Interviewer: The target is the sulfur carrier subunit of molybdopterin synthase from a Rhodospirillaceae bacterium, a small protein that carries sulfur for molybdenum cofactor synthesis. The binder is a nanobody, and both chains are numbered sequentially.

Target sequence: MIKPKVRVVLANSLSRQYTGGKTDFEIEATRVRDILKALQGMFPGIREHLEEETAVSIDGMIYDDAYLQEVTASAEVFFIPKLDAG

Starting nanobody: QVQLQESGGGLVQAGGSLRLTCALSERNVIIYIMGWFRQPPGKEREFVASLSVRLGTTHYTDSVKGRFTISRDNAENTLYLQMNSLKTEDTAVYYCAALIRHFGEPNGVDFYWGQGTQVTVSS

In silico complex, binder last:
């Protein structure tokens, strides 16, 4: 059975640094960790940056630690700056 | 340049109400998410409420559910936070935020903060 596809959109700084300008992706995932794994496989180095500097929005809900958070088909996932700048 | 400008903050007695407004400067943009965050005195900035523009869904932190309502004026690119039954614990600087895609620039999204508006709830 195929995992659901979710829409992932990367911030401009990430796309310029890691993906050669591509910002929008469809990724097969059931959890945010699957998204991180897929992106790391395509763009070495991106996972650590996402984990250290971003929080995750899933359908408008914002999670500071979303590693195990479930995603559903056609979910809209954004990586946004971390809120706790310290 | 995209700018977010908050207004409507002030001093209010506990149990009272305030309505915060956030105006987005118009610049050929797609808005994905708008939201409100707050920074209580001596604490880190925390999430209050968000609205997904594309999905029409809203989310609230538990401590404000039933008291605060986030909404958007479709005609004016304006975000609101209606704050009812205010408590002293709601005292904070309130920030508007928006996740936006620009036309004609790199095609990803950017996240923008407003300058903040002070809300003080006295007992």
């Amino acid at each position: 059975m195929i995992k659901p596809k979710v829409r992932v959109v990367l911030a401009n700084s990430l796309s310029r640094q890691y993906t050669g300008g591509k910002t929008d992706f469809e990724i097969e995932a059931t959890r945010v960790r699957d998204i991180l794994k897929a992106l790391q496989g395509m763009f070495p180095g991106i996972r650590e940056h996402l984990e250290e500097e971003t929080a995750v929005s899933i359908d408008g809900m914002i999670y500071d630690d979303a590693y195990l958070q479930e995603v559903t088909a056609s979910a809209e996932v954004f990586f946004i700056p971390k809120l706790d700048a310290g | 340049q995209v700018q977010l400008q908050e207004s409507g903050g002030g001093l209010v007695q506990a149990g009272g109400s305030l309505r915060l407004t956030c105006a987005l400067s118009e610049r050929n943009v797609i808005i994905y998410i708008m939201g409100w965050f707050r920074q209580p005195p001596g604490k880190e900035r925390e999430f209050v409420a968000s609205l997904s523009v594309r999905l029409g869904t809203t989310h609230y932190t538990d401590s404000v559910k039933g008291r605060f309502t986030i909404s958007r004026d479709n005609a004016e690119n304006t975000l609101y936070l209606q704050m009812n039954s205010l408590k002293t614990e709601d005292t904070a600087v309130y920030y508007c935020a928006a996740l936006i895609r620009h036309f004609g620039e790199p095609n990803g999204v950017d996240f923008y903060w407003g300058q903040g508006t002070q809300v003080t709830v006295s007992s």

How does the starting design sit?

Designer: Its three binding loops and part of its framework cover one continuous patch. In CDR1, Tyr32 and Ile33 rest on the target's Phe78. In CDR2, Ser50, Thr57 and His59 hydrogen-bond to the target's backbone at Gly60 and Asp59, while Arg54 forms a salt bridge with Glu76. In CDR3, Leu99 lies on Phe78 and Ile80, Arg101 pairs with Asp24, and Val109 exchanges backbone hydrogen bonds with Leu10 and Asn12. Framework residues Phe37 and Trp113 cover Leu83. Everything here, structures and outcomes alike, is a plausible model prediction that no experiment has confirmed.

Interviewer: The first step makes four swaps: tyrosine 32 to leucine, serine 52 to asparagine, threonine 57 to valine and aspartate 110 to alanine. Does the binder bind the target better with them?

Designer: No, the prediction is worse, so the starting design remains the incumbent. Tyr32 loses its aromatic ring, Thr57 its hydrogen bond to the Asp59 backbone, and Asp110 its hydrogen bond to Asn12; Ser52 only grazes the target to begin with. The model can't place the new complex reliably, so the blame can't be divided. Losing polar groups at 57 and 110 probably doesn't help.

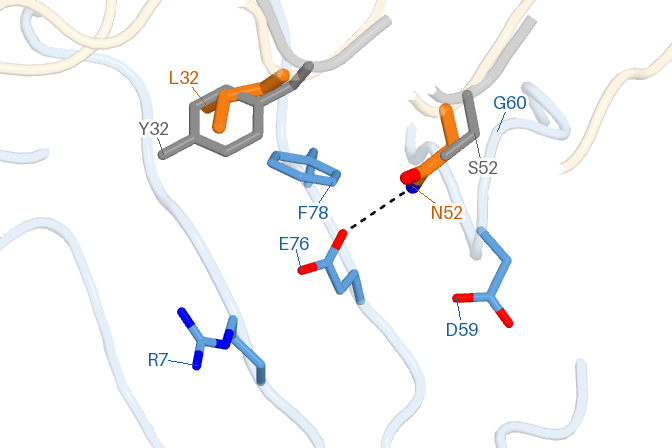
Close-up of tyrosine 32 to leucine and serine 52 to asparagine, with the old side chains gray, the new ones orange, and target residues including Asp59, Gly60, Glu76 and Phe78 blue. In every panel, a dashed line is a polar contact in that particular model; the text counts only contacts that most of the models share.

Interviewer: Next, arginine 54 to isoleucine, threonine 57 to valine, histidine 59 to alanine and asparagine 107 to histidine. Is this a gain-of-affinity set?

Designer: No, predicted affinity falls, and the incumbent stays. Arg54 gives up its salt bridge with Glu76, and Thr57 and His59 give up hydrogen bonds to the Asp59 backbone. His59 also covers Gly60 and Met61, which alanine is too small to do as well. Asn107 makes only marginal contact. The likely reason is the loss of so much polar bonding at once, though no trustworthy new pose shows it.

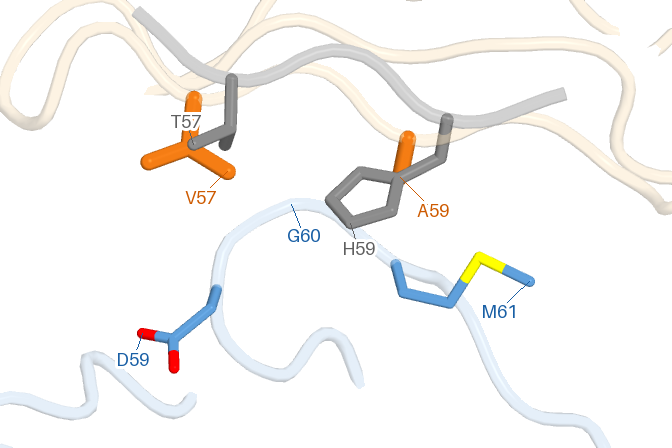
Close-up of threonine 57 to valine and histidine 59 to alanine, beside target residues Asp59, Gly60 and Met61.

Interviewer: Now two CDR3 swaps, leucine 99 to tryptophan and arginine 101 to tyrosine. Describe the consequence.

Designer: Decline, by the model's estimate; the incumbent holds. Leu99 sits on Phe78 and Ile80, and Arg101 bridges to Asp24 and hydrogen-bonds to Thr23. Tyrosine can't supply the positive charge that Asp24 attracts, which may explain part of the loss. Tryptophan's bulk may matter too, but the two aren't separated, and the altered pose is uncertain.

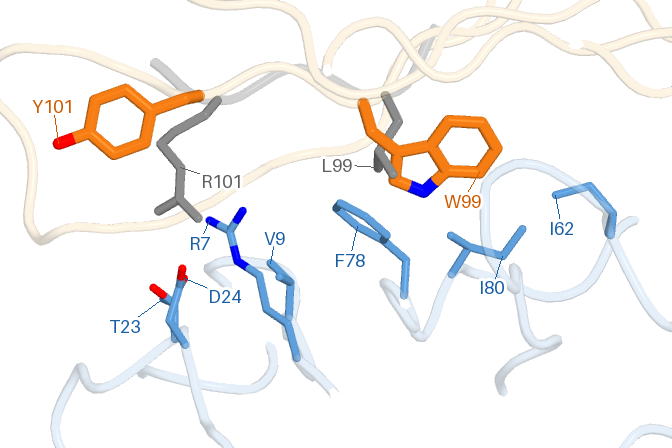
Close-up of leucine 99 to tryptophan and arginine 101 to tyrosine, with target residues including Thr23, Asp24, Phe78 and Ile80.

Interviewer: How would tyrosine 32 to phenylalanine, arginine 54 to serine and glutamate 105 to arginine change engagement?

Designer: They leave it about unchanged in the prediction, and the incumbent stays. Phe32 keeps the aromatic contact with Phe78. Ser54 trades the salt bridge with Glu76 for a hydrogen bond, and also removes a positive charge from near the target's Arg7, so gain and loss may roughly cancel. Residue 105 has no steady contact either way.

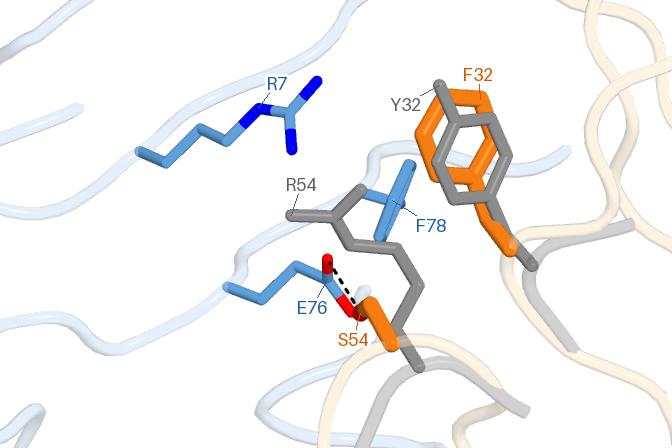
Close-up of tyrosine 32 to phenylalanine and arginine 54 to serine, near target residues Arg7, Glu76 and Phe78.

Interviewer: Does the binder do better with tyrosine 32 to phenylalanine plus aspartate 110 to phenylalanine?

Designer: No, about the same is expected, so nothing is carried forward. Phe32 again stays on Phe78. Phe110 loses the hydrogen bond to Asn12 but still lies against it, and that retained contact may be why the swap is tolerated.

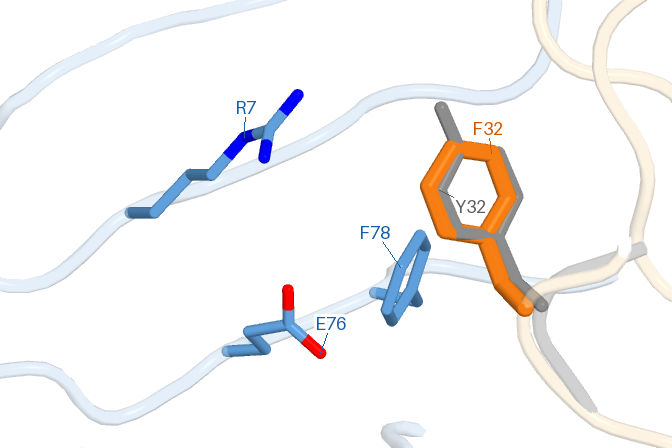
Close-up of tyrosine 32 to phenylalanine, with target residues Arg7, Glu76 and Phe78.

Interviewer: Keep tyrosine 32 to phenylalanine, and add leucine 55 to arginine in CDR2. Is that a gain-of-affinity pair?

Designer: Yes, predicted affinity improves, and both swaps enter the incumbent. Leu55 merely lies against Asp59. Arg55 keeps that contact, adds a salt bridge with Asp59 and hydrogen-bonds to the Ser74 backbone. A positive charge suits this acidic spot better than a greasy side chain, and since Phe32 keeps its old contact, Arg55 is the likelier source of the gain.

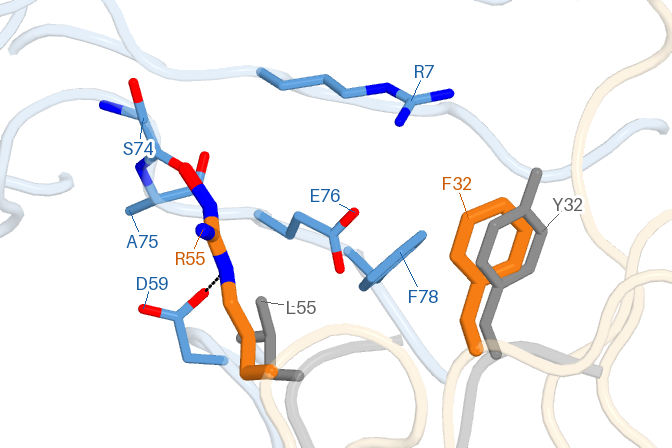
Close-up of tyrosine 32 to phenylalanine and leucine 55 to arginine, with target residues including Asp59, Ser74 and Phe78.

Interviewer: On that design, isoleucine 33 to valine and threonine 57 to arginine. One word?

Designer: Decline, as predicted, so the incumbent is unchanged. Ile33 touches Gly60 and Phe78, and the smaller valine keeps only Gly60. Arg57 swaps a hydrogen bond to the Asp59 backbone for a salt bridge with Asp59. That looks like a fair trade, and the contacts don't clearly explain the drop.

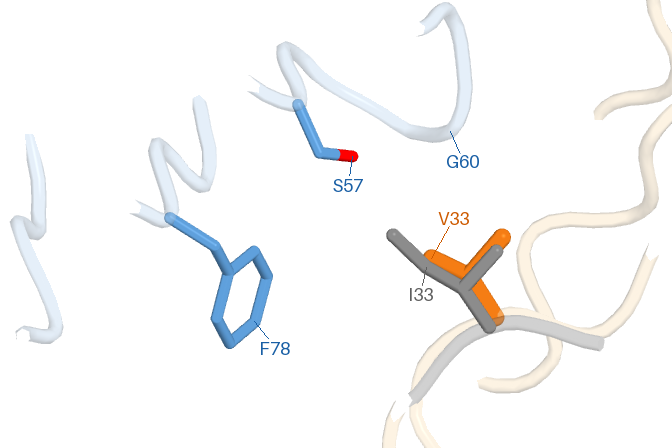
Close-up of isoleucine 33 to valine, with target residues Ser57, Gly60 and Phe78.

Interviewer: Take the same two swaps and add arginine 54 to threonine. How does engagement change?

Designer: It stays about the same as the incumbent's in the model, so none of the three is kept. Val33 and Arg57 behave as before, while Thr54 replaces the salt bridge with Glu76 by a hydrogen bond. Only Thr54 separates this set from the previous one, so it seems to offset the earlier loss. Easing the crowd of positive charge beside Arg55 and Arg57 is one possible reason.

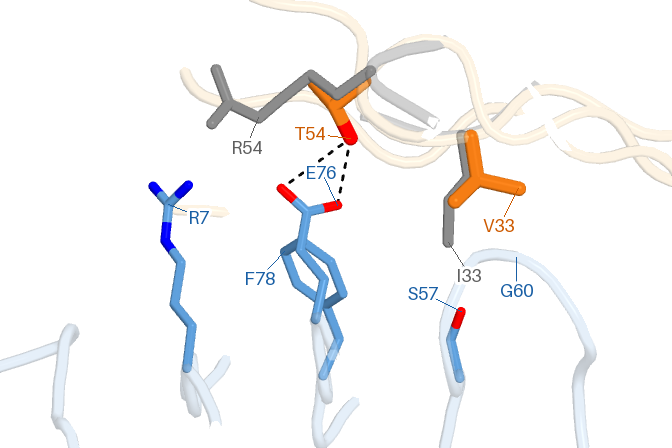
Close-up of isoleucine 33 to valine and arginine 54 to threonine, with target residues including Arg7, Gly60, Glu76 and Phe78.

Interviewer: Does the binder bind better with histidine 59 to phenylalanine and leucine 99 to glycine?

Designer: No, it is predicted to be far worse, and the incumbent stands. Phenylalanine can't make His59's side-chain hydrogen bond to the Asp59 backbone, and glycine has no side chain to cover Phe78 and Ile80. Either loss could contribute; the model gives no dependable pose to tell them apart.

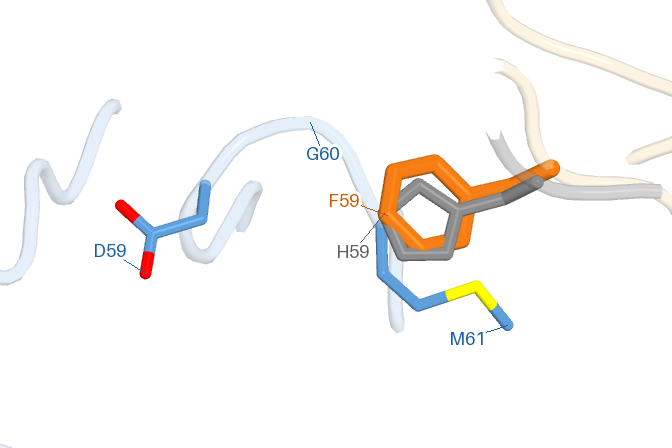
Close-up of histidine 59 to phenylalanine, beside target residues Asp59, Gly60 and Met61.

Interviewer: Is serine 52 to glutamine, with threonine 57 to arginine and leucine 99 to isoleucine, a gain-of-affinity set?

Designer: Yes, the model favors it, and all three swaps join the incumbent. Ser52 barely reaches the target, whereas Gln52 hydrogen-bonds to Asp59 and Glu76. Arg57 forms its salt bridge with Asp59, although Arg55 lets go of that residue. Ile99 stays on Phe78 and Ile80. Glutamine's longer polar side chain is a plausible contributor, but the three arrive together.

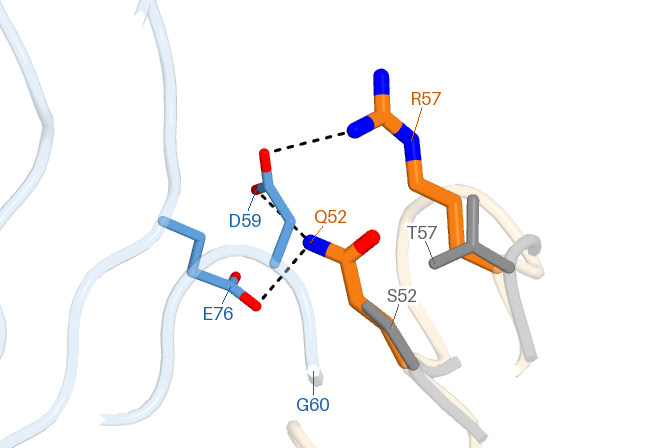
Close-up of serine 52 to glutamine and threonine 57 to arginine, with target residues Asp59, Gly60 and Glu76.

Interviewer: Isoleucine 33 to asparagine and arginine 101 to leucine. One word?

Designer: Decline, and a large one by prediction; the incumbent remains. Ile33 sits against Gly60 and Phe78, where a polar asparagine is a poor match. Leu101 lacks the charge that pairs with Asp24. Both probably hurt, but their shares are unknown and the new pose is unclear.

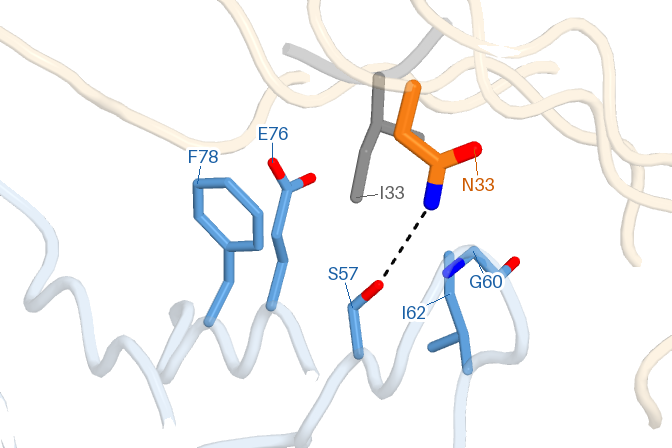
Close-up of isoleucine 33 to asparagine, with target residues including Gly60, Ile62 and Phe78.

Interviewer: How would isoleucine 33 to valine and glutamate 105 to glutamine change engagement?

Designer: They strengthen it, the model suggests, and both are carried forward. Val33 again keeps Gly60 and gives up Phe78, and residue 105 still has no steady contact. Val109 regains a backbone pairing with Leu10 but loses one with Asn12. These contacts don't account for the gain.

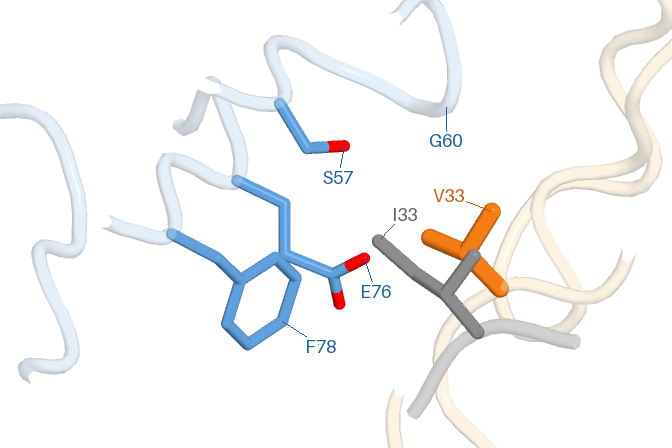
Close-up of isoleucine 33 to valine, with target residues Ser57, Gly60, Glu76 and Phe78.

Interviewer: Does it do better with serine 50 to lysine and valine 109 to tyrosine?

Designer: No, far worse in the prediction, so the incumbent is untouched. Ser50 hydrogen-bonds to the Gly60 backbone, and Val109 nestles on Val9 and Phe78 while its backbone pairs with the target strand. Both replacements are much larger, and bulk at these close contacts may be the trouble, though no reliable pose confirms it.

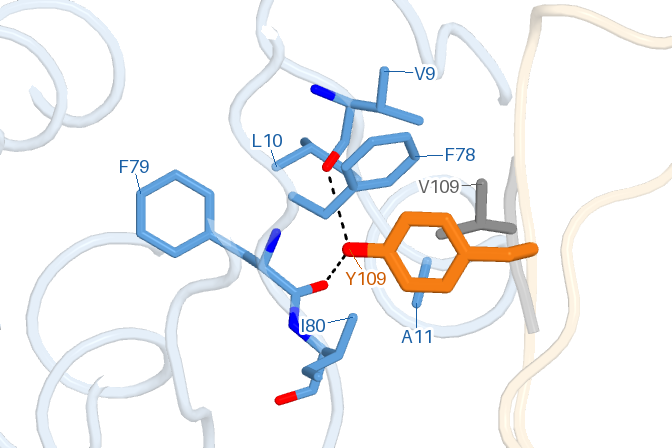
Close-up of valine 109 to tyrosine, with target residues including Val9, Leu10, Phe78 and Ile80.

Interviewer: Is valine 33 to leucine, with arginine 57 to asparagine, a gain-of-affinity pair?

Designer: No, predicted affinity is about unchanged, and the incumbent stays. Leu33 still rests on Gly60. Asn57 loses the salt bridge and only brushes Asp59, yet other contacts shift, with Phe47 moving from Met61 to Ile62. The contacts don't show what balances the lost charge pair.

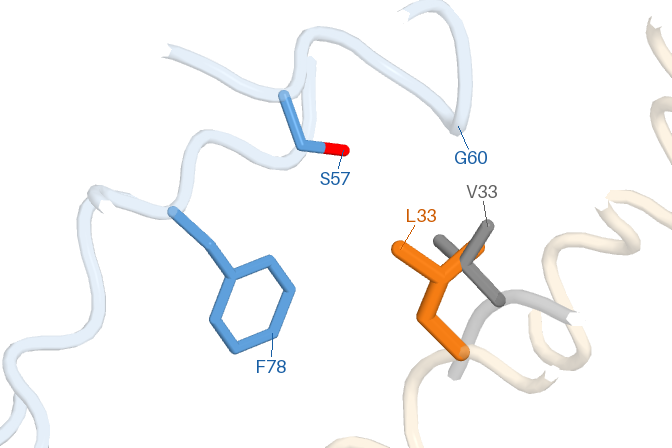
Close-up of valine 33 to leucine, with target residues Ser57, Gly60 and Phe78.

Interviewer: Four swaps: arginine 54 to threonine, threonine 58 to glutamate, phenylalanine 103 to leucine and asparagine 107 to histidine. One word?

Designer: Improvement, as modelled, and all four enter the incumbent. Thr54 keeps a hydrogen bond to Glu76 in place of Arg54's salt bridge. Residues 58 and 103 have no steady contact before or after, and His107 still only skims the surface. Framework Arg45 now hydrogen-bonds to the Leu83 backbone, while some CDR3 backbone bonds disappear. No single swap can claim the gain.

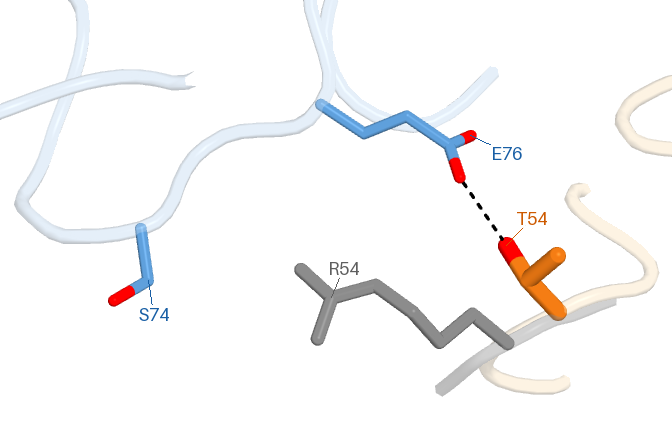
Close-up of arginine 54 to threonine, with target residues Ser74 and Glu76.

Interviewer: How would valine 53 to glycine, histidine 102 to tyrosine and glycine 104 to tyrosine change engagement?

Designer: They leave it about unchanged, the model predicts, so the incumbent stands. None of the three positions holds a steady target contact before or after, which fits the flat result. Small shifts occur elsewhere: His59 gains a hydrogen bond to the Met61 backbone, and Gln52 loses one to Asp59.

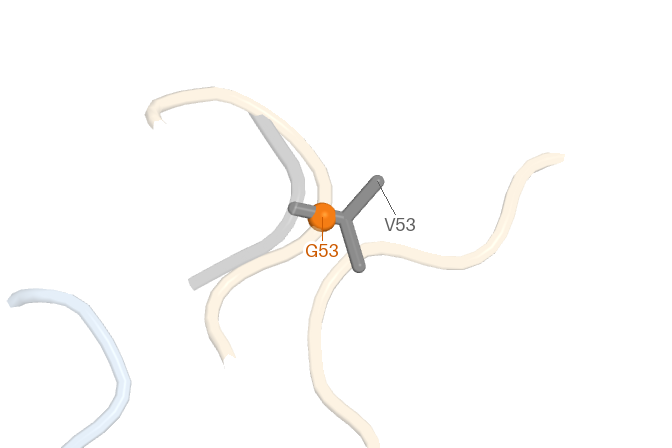
Close-up of valine 53 to glycine, where no target residue is close enough to be drawn.

Interviewer: Which design comes out on top?

Designer: The incumbent from the four-swap step with threonine 54. It is predicted to be far better than the start, with a confidently modelled interface.

Final design: QVQLQESGGGLVQAGGSLRLTCALSERNVIIFVMGWFRQPPGKEREFVASLQVTRGREHYTDSVKGRFTISRDNAENTLYLQMNSLKTEDTAVYYCAAIIRHLGQPHGVDFYWGQGTQVTVSS

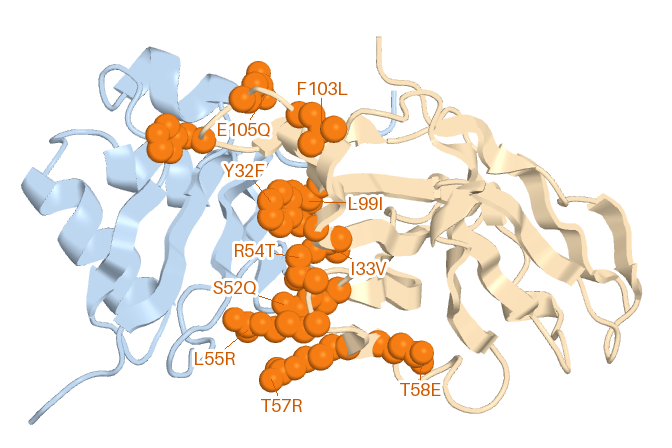
The whole final complex, target pale blue and binder pale orange, with side chains that differ from the start shown as orange spheres.

Interviewer: So what does this target want from a binder?

Designer: The predictions favor a greasy center with polar, largely positive surroundings. Position 32 suits an aromatic ring against Phe78. Position 33 suits a modest hydrophobic residue on Gly60; valine's value depends on its companions, and asparagine appears only in a large decline. Position 99 suits leucine or isoleucine over Phe78 and Ile80, while tryptophan and glycine both appear in losing sets.

Around Asp59 and Glu76, the predictions favor arginine at 55, glutamine at 52 and a small hydroxyl residue at 54. Arginine at 57 works in the final setting but isn't a gain everywhere. His59 and Arg101 are best kept: every replacement tried there accompanies a decline, though always beside another swap. The same caution covers Ser50 and Val109, where large side chains look risky. Position 110 tolerates phenylalanine, so its hydrogen bond seems dispensable.

What to avoid, then, is stripping several polar contacts at once, removing the positive charge facing Asp24, or forcing bulk into the tight spots. And some gains come with no contact that explains them, so a contact list is a guide, not a verdict.